# A two-helix minibinder against an Asgard archease

The binding site on this archease, a protein from the Asgard group of archaea, posed a mixed chemical problem. A helix rich in acidic residues ran beside a strand and loop, with small nonpolar side chains set among the charges. A binder had to cover the nonpolar surface while accommodating the polar groups around it.

Target sequence: MERGFKFHEHTADITIECWAPDLIEAFEQAAIATFEVILDTSTVAPKDTVDISVTGIDLEELLVEWIGELIALIDINSQFYSKFQVDHIEATLDGYLLEARALGEKIDHEKHDTRTEVKAMTYADMKIIQEPNRTTLWFTLDL

Starting design: DEIEFVEKLVEIYKAYAKEYFKLVRELKRDPNADEEYIEEVDDIFTDYFYMYRVAARILIALRNQ

The binding labels here rest on assessments of the interfaces in predicted structures, so neither structures nor outcomes were measured.

Helix 1 of the binder lay against target Ile57, Asp58, Glu61, Val64 and Tyr123. Helix 2 lay between the target helix bearing Gly68 to Asp75 and the stretch from Glu117 to Tyr123. Every substitution was made in the binder, and each round was compared with the parent, the best design up to that point.

## Around target Ala120 and Tyr123

Round 1 made Thr46Val in helix 2, where the threonine had rested on target Ala120 and Thr122. Predicted affinity was higher, and the variant became the parent. Valine packed against target Ala120 and Asp142, while binder Asp42 lost its hydrogen bond to the target's Tyr123 backbone. Exchanging a hydroxyl for a methyl preserved the branched shape and probably made it cheaper to bury against alanine.

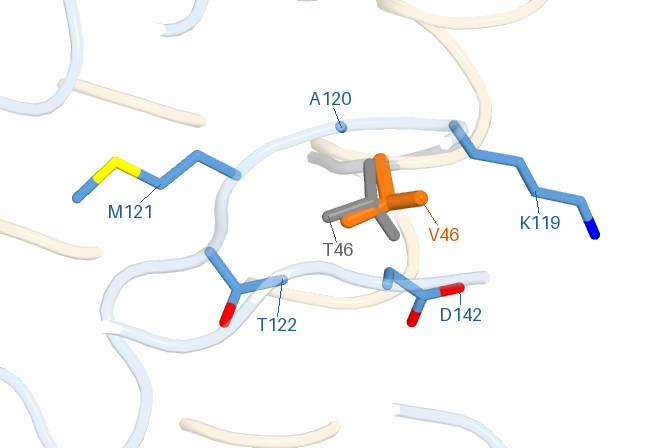
Thr46Val beside target Ala120, Thr122 and Asp142, with the old side chain in gray, the new one in orange and target residues in blue. Throughout, dashed lines are the polar contacts of just the one model drawn; the text goes by what most predictions agree on, which may be fewer bonds.

In round 2, Lys28Gln replaced a helix 1 lysine that only grazed target Tyr123 in the parent. Predicted affinity was about the same, and the parent stayed. Glutamine lay more fully on the tyrosine, and binder Arg25 gained a hydrogen bond to it but lost its contact with target Ile57 and its salt bridge to Glu61. These shifts may have cancelled out.

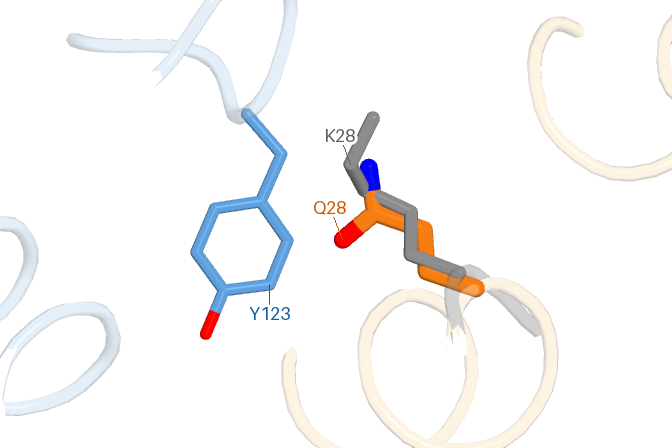
Lys28Gln next to target Tyr123.

Round 3 tried Phe45Glu, at a helix 2 position whose ring brushed target Val64 and Met121. The substitution was predicted to be harmless, though it was not kept. Glutamate retained a faint contact with Met121, and binder Tyr50 stopped packing on target Glu117. The ring had apparently contributed little to the interface.

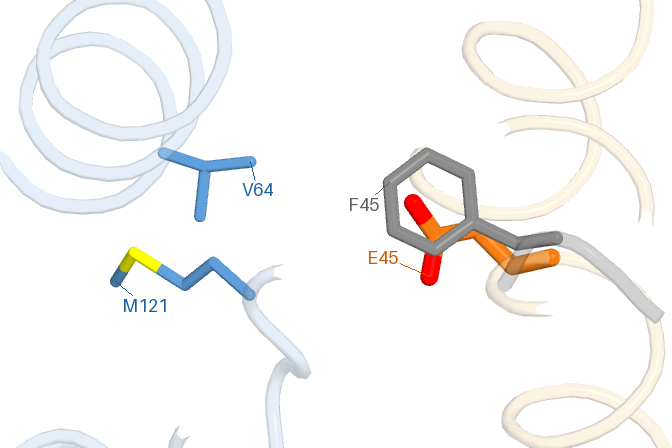
Phe45Glu with target Val64 and Met121.

## The middle of helix 2

Round 4 tested Phe45Glu+Phe49His. Phe45 was marginal to the interface, while Phe49 lay on target Gly68 and Ala120. The variant was a far poorer predicted binder, and no reliable pose emerged. Since Phe45Glu alone had been tolerated, His49 was the likely cause, at least in this pairing. Glycine and alanine leave room for a broad nonpolar ring, and their side-chain positions offer nothing to satisfy histidine's nitrogens.

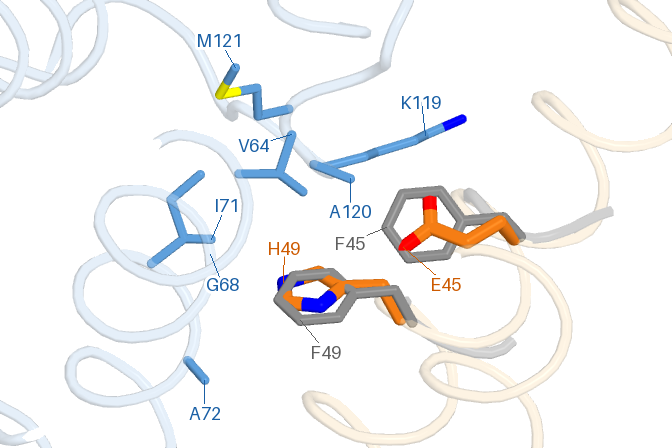
Phe45Glu+Phe49His laid onto the parent's pose, near target Val64, Gly68, Ala120 and Met121.

Val46Asp+Arg53Glu followed in round 5. Val46 touched target Ala120 and Asp142. Arg53 packed along target Ile71, Ala72 and Asp75, formed a salt bridge with Asp75, and hydrogen-bonded to the backbone of Val118 and Lys119. Predicted affinity was far lower, and the binder could not be placed with confidence. Each new carboxylate would have faced a target aspartate, making repulsion plausible, but the two effects could not be separated.

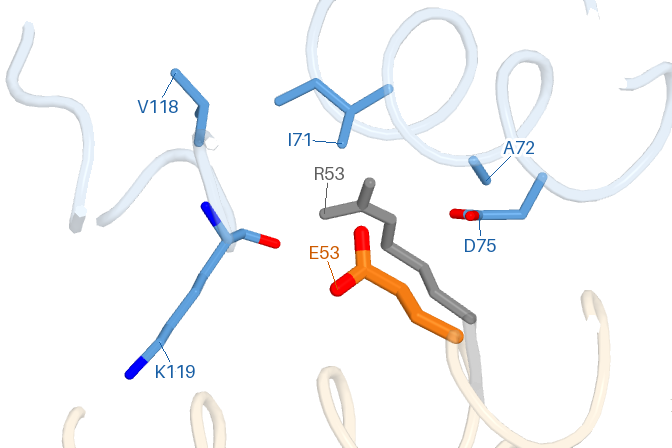
Val46Asp+Arg53Glu laid onto the parent's pose, showing position 53 among target Ile71, Asp75, Val118 and Lys119.

Round 6 changed that arginine alone, with Arg53Gln, at the link between target Asp75 and the backbone opposite. This was predicted to be very harmful, and the modelled pose was uncertain. Glutamine can donate hydrogen bonds but is shorter and uncharged, so it probably could not serve both sides of the site.

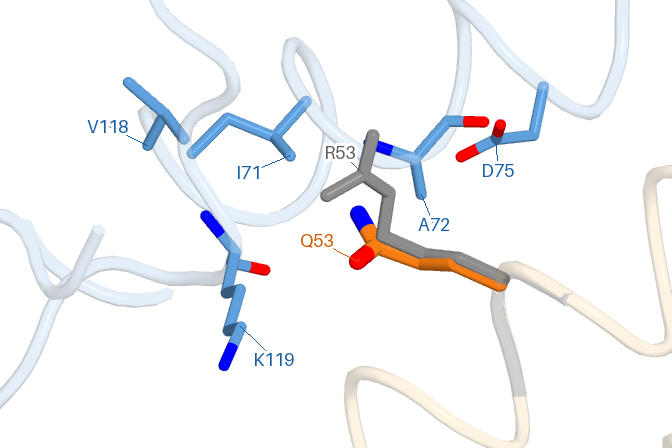
Arg53Gln laid onto the parent's pose, with target Ile71, Asp75, Val118 and Lys119.

Round 7 combined Val46Gln+Phe49His, replacing two residues that both covered target Ala120. The result was a much poorer predicted binder with no dependable pose. Two polar groups on this nonpolar patch were probably costly to bury, although the share due to glutamine remained unknown.

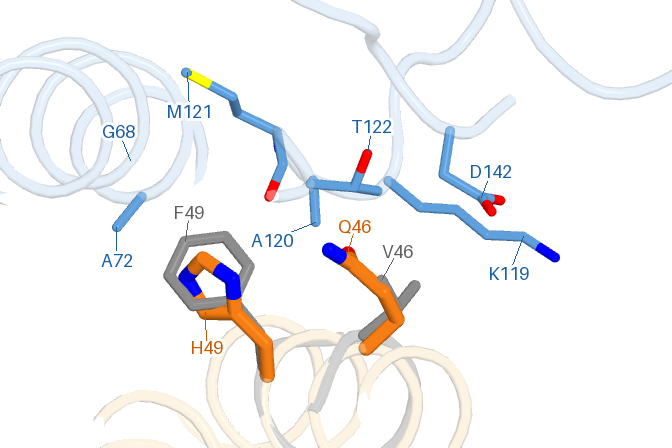
Val46Gln+Phe49His laid onto the parent's pose, near target Gly68, Ala120 and Asp142.

## From the Asn77 rim back to Ala120

In round 8, Ile60Lys altered a residue late in helix 2 that had leaned on target Ile76. The substitution was predicted to be helpful and was carried forward. Lysine reached target Asn77 and Ser78 instead. A longer side chain with a polar tip may have suited this rim better, though no salt bridge appeared.

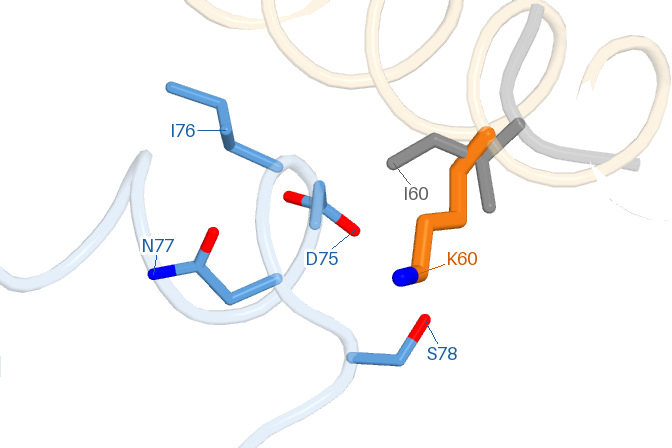
Ile60Lys beside target Ile76, Asn77 and Ser78.

Round 9 made Ala56Val+Lys60Leu. Ala56 had only skimmed target Asp75 and Ile76, while Lys60 lay on Asn77 and Ser78. Predicted affinity was lower. Valine packed against Asp75 and Ile76, but leucine made only glancing contacts with those two and Ser78. Binder Arg57 gained a salt bridge to target Glu117, whereas Arg25 lost one to target Asp58 and Arg53 left target Ala72. Crowding at 56 or lost reach at 60 could each have been responsible.

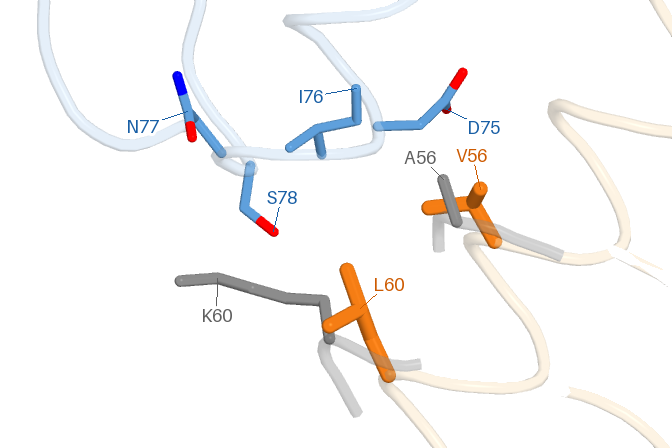
Ala56Val+Lys60Leu with target Asp75, Ile76, Asn77 and Ser78.

Round 10 applied Val46Ala to the valine on target Ala120 and Asp142. The variant was a poorer predicted binder. Alanine kept only the Asp142 contact, and binder Arg25 lost its salt bridge to target Asp58. New hydrogen bonds, from binder Asp42 to the target backbone at Tyr123 and Ala124 and from Arg53 to that of Ile71, did not compensate. As in round 1, nonpolar cover for Ala120 seemed to matter more than Asp42's hydrogen bonding.

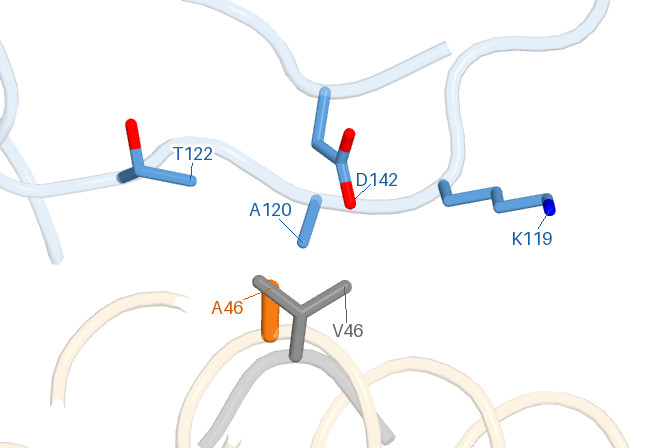
Val46Ala near target Ala120, Thr122 and Asp142.

## Around target Asp75 and Glu117

Arg53Thr, in round 11, replaced the arginine spanning target Asp75 and the Val118 and Lys119 backbone. Predicted affinity was much lower. Threonine touched only target Ala72, evidently too short to bridge the site. Binder Tyr50 also lost its hydrogen bond to target Glu117 and its contact with Lys119, suggesting that the disturbance spread. A new hydrogen bond from binder Lys60 to target Asn77 did not offset this.

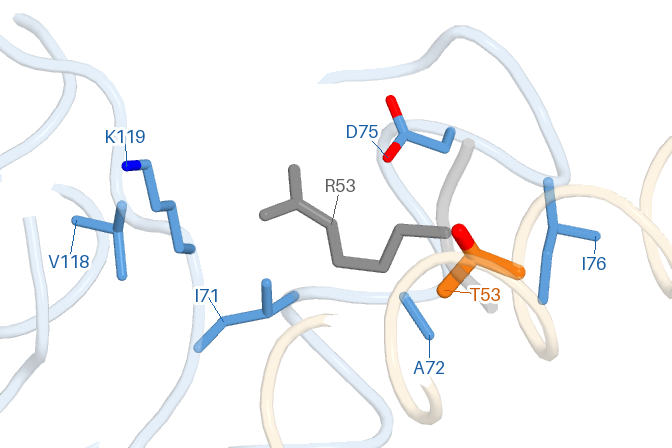
Arg53Thr among target Ile71, Ala72, Asp75, Val118 and Lys119.

Round 12 introduced Arg57Asp one helical turn along, where arginine made another salt bridge to target Asp75. The substitution was predicted to be severely harmful, leaving no trustworthy pose. It removed a favorable pairing and probably set two carboxylates against each other. Whether a neutral residue would have served was not tested.

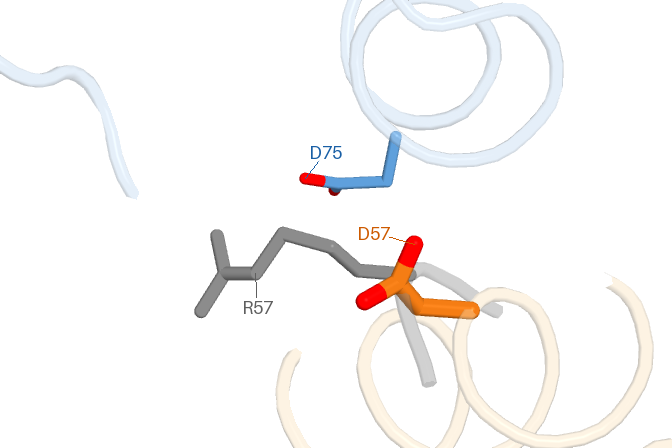
Arg57Asp laid onto the parent's pose, beside target Asp75.

Round 13 made Tyr50His. The tyrosine had packed on target Glu117 and Lys119 and hydrogen-bonded to the glutamate. A far poorer predicted binder resulted. Histidine scarcely reached Glu117 and missed Lys119; binder Phe49 picked up target Ile71, while Arg53 lost target Ala72. The smaller ring probably lacked both the surface and the reach of tyrosine.

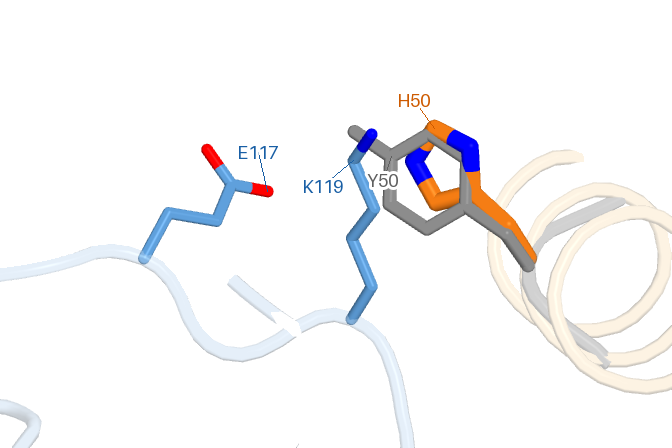
Tyr50His with target Glu117 and Lys119.

## Across both helices, from Glu65 to Ser78

In round 14, Lys18Met changed a helix 1 residue in light contact with target Glu65. Predicted affinity was lower. Methionine packed on the glutamate and binder Lys14 formed a salt bridge with it, but Arg25 lost target Ile57 and Arg53 lost target Ala72. Removing a positive charge near an acidic helix may have hurt, though the contacts gave no clear explanation.

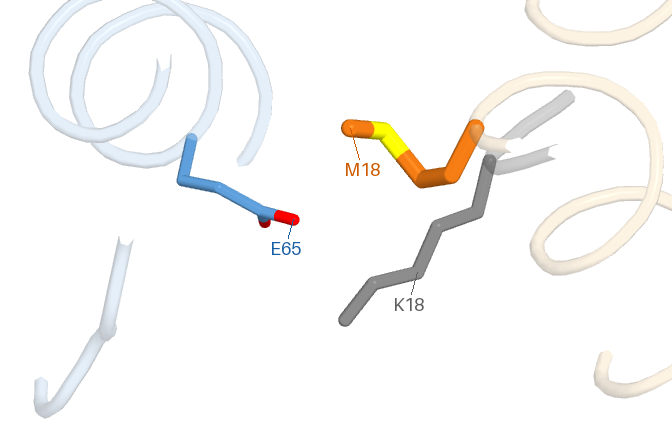
Lys18Met next to target Glu65.

Round 15 tried Arg53His at the position that tied target Asp75 to the Val118 and Lys119 backbone. This was predicted to be very harmful, and no convincing placement was found. Histidine is short and mostly neutral, so, like glutamine and threonine, it probably could not replace the long, charged arginine.

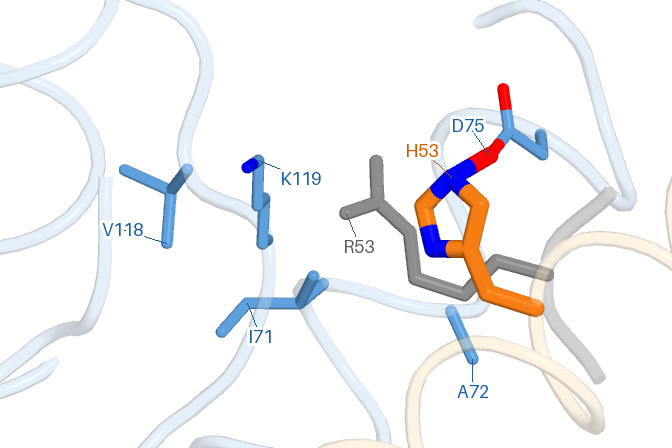
Arg53His laid onto the parent's pose, with target Ile71, Asp75, Val118 and Lys119.

Round 16 paired Phe21Tyr+Ala56Leu. Phe21, in helix 1, sat on target Glu61, Val64 and Tyr123, while Ala56 lay just within reach of target Asp75 and Ile76. The variant was a poorer predicted binder. Tyrosine kept the ring's contacts and added a hydrogen bond to target Glu65, and leucine packed on Asp75 and Ile76. However, binder Arg25, Asp42 and Arg53 lost target Asp58, Thr122 and Ala72, respectively. Bulk at 56 may have nudged the helix away, as it may have in round 9, but neither round isolated it.

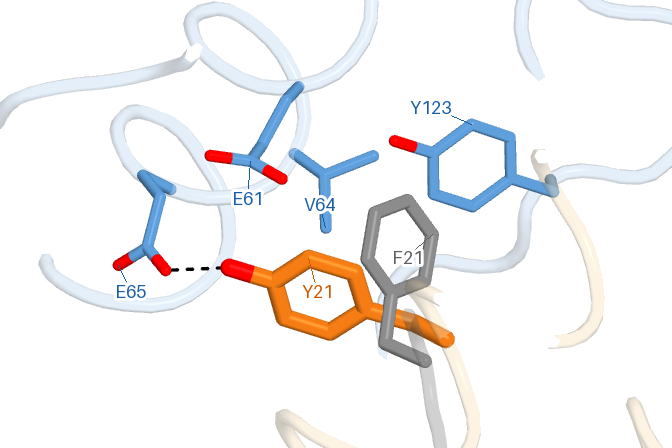
Phe21Tyr from Phe21Tyr+Ala56Leu, with target Glu61, Val64, Glu65 and Tyr123.

Round 17 made Val41Ala+Lys60Tyr. Val41 had no consistent contact with the target, and Lys60 rested on target Asn77 and Ser78. Predicted affinity was higher, and this variant became the parent. Ala41 remained off the interface, while tyrosine covered the same two rim residues. Binder Ala56 settled onto target Asp75, and Arg25 packed on target Glu61 while losing its salt bridge to Asp58. A broad ring with a polar tip plausibly suited the rim, but an indirect contribution from Ala41 could not be excluded.

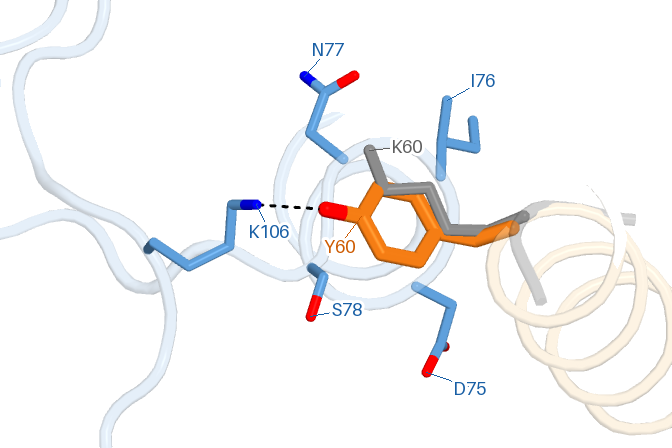
Lys60Tyr from Val41Ala+Lys60Tyr, near target Ile76, Asn77, Ser78 and Lys106.

Round 18 tested Phe21Tyr+Asp42Glu, where Phe21 touched target Glu61, Val64 and Tyr123 and Asp42 touched target Thr122. Predicted affinity was essentially unchanged, so the parent was retained. Tyr21 hydrogen-bonded to target Glu65 but left Val64, and Glu42 hydrogen-bonded to target Thr122 and the backbone of Tyr123 and Ala124. Binder Arg25 and Arg53 lost packing on target Glu61 and Ala72, respectively. The new bonds may merely have replaced bonds to water, or been offset by the lost packing.

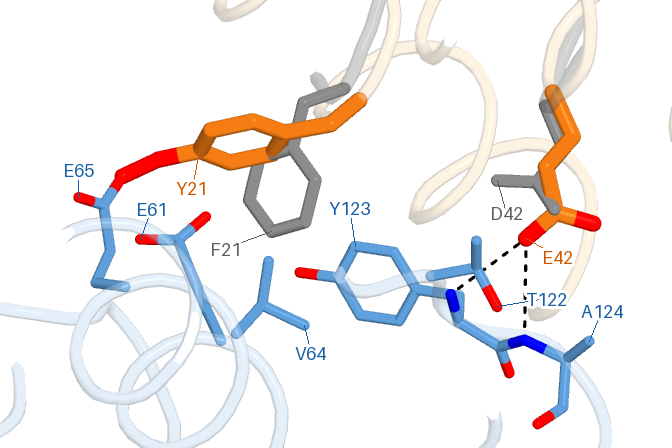
Phe21Tyr+Asp42Glu with target Glu61, Glu65, Thr122, Tyr123 and Ala124.

## The whole interface

The best design came from round 17 and differed from the start by Val41Ala+Thr46Val+Ile60Tyr. It was a far better predicted binder than the starting design, with a confidently modelled interface.

Final design: DEIEFVEKLVEIYKAYAKEYFKLVRELKRDPNADEEYIEEADDIFVDYFYMYRVAARILYALRNQ

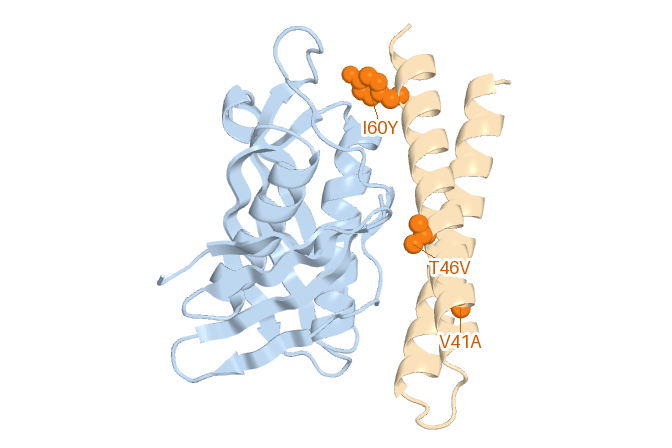
The final complex, with the target in pale blue, the binder in pale orange and the side chains that differ from the start as orange spheres.

The predictions favored an interface centred on helix 2. Binder Arg53 linked target Asp75 to the Val118 and Lys119 backbone, and every replacement tried was predicted to be very harmful. Arg57 supplied a further positive charge at Asp75. Nonpolar side chains were favored over target Gly68 and Ala120, with phenylalanine at 49 and valine at 46. Position 50 favored tyrosine over histidine against target Lys119, although its hydrogen bond to Glu117 was absent from the final model. At 60, long side chains with polar tips suited target Asn77 and Ser78.

In helix 1, binder Phe21, Val24, Arg25 and Lys28 enclosed target Tyr123, while Arg25 and Arg29 paired with target Glu61 and Asp58. Several of these positions were never varied.

The predictions argued against acidic residues facing target Asp75, shorter residues at 53 and alanine at 46. Less firmly, because they were tested only in pairs, they disfavored histidine at 49, aspartate or glutamine at 46, and bulk at 56. Added hydrogen bonds at the edge of the site did not reliably raise predicted affinity.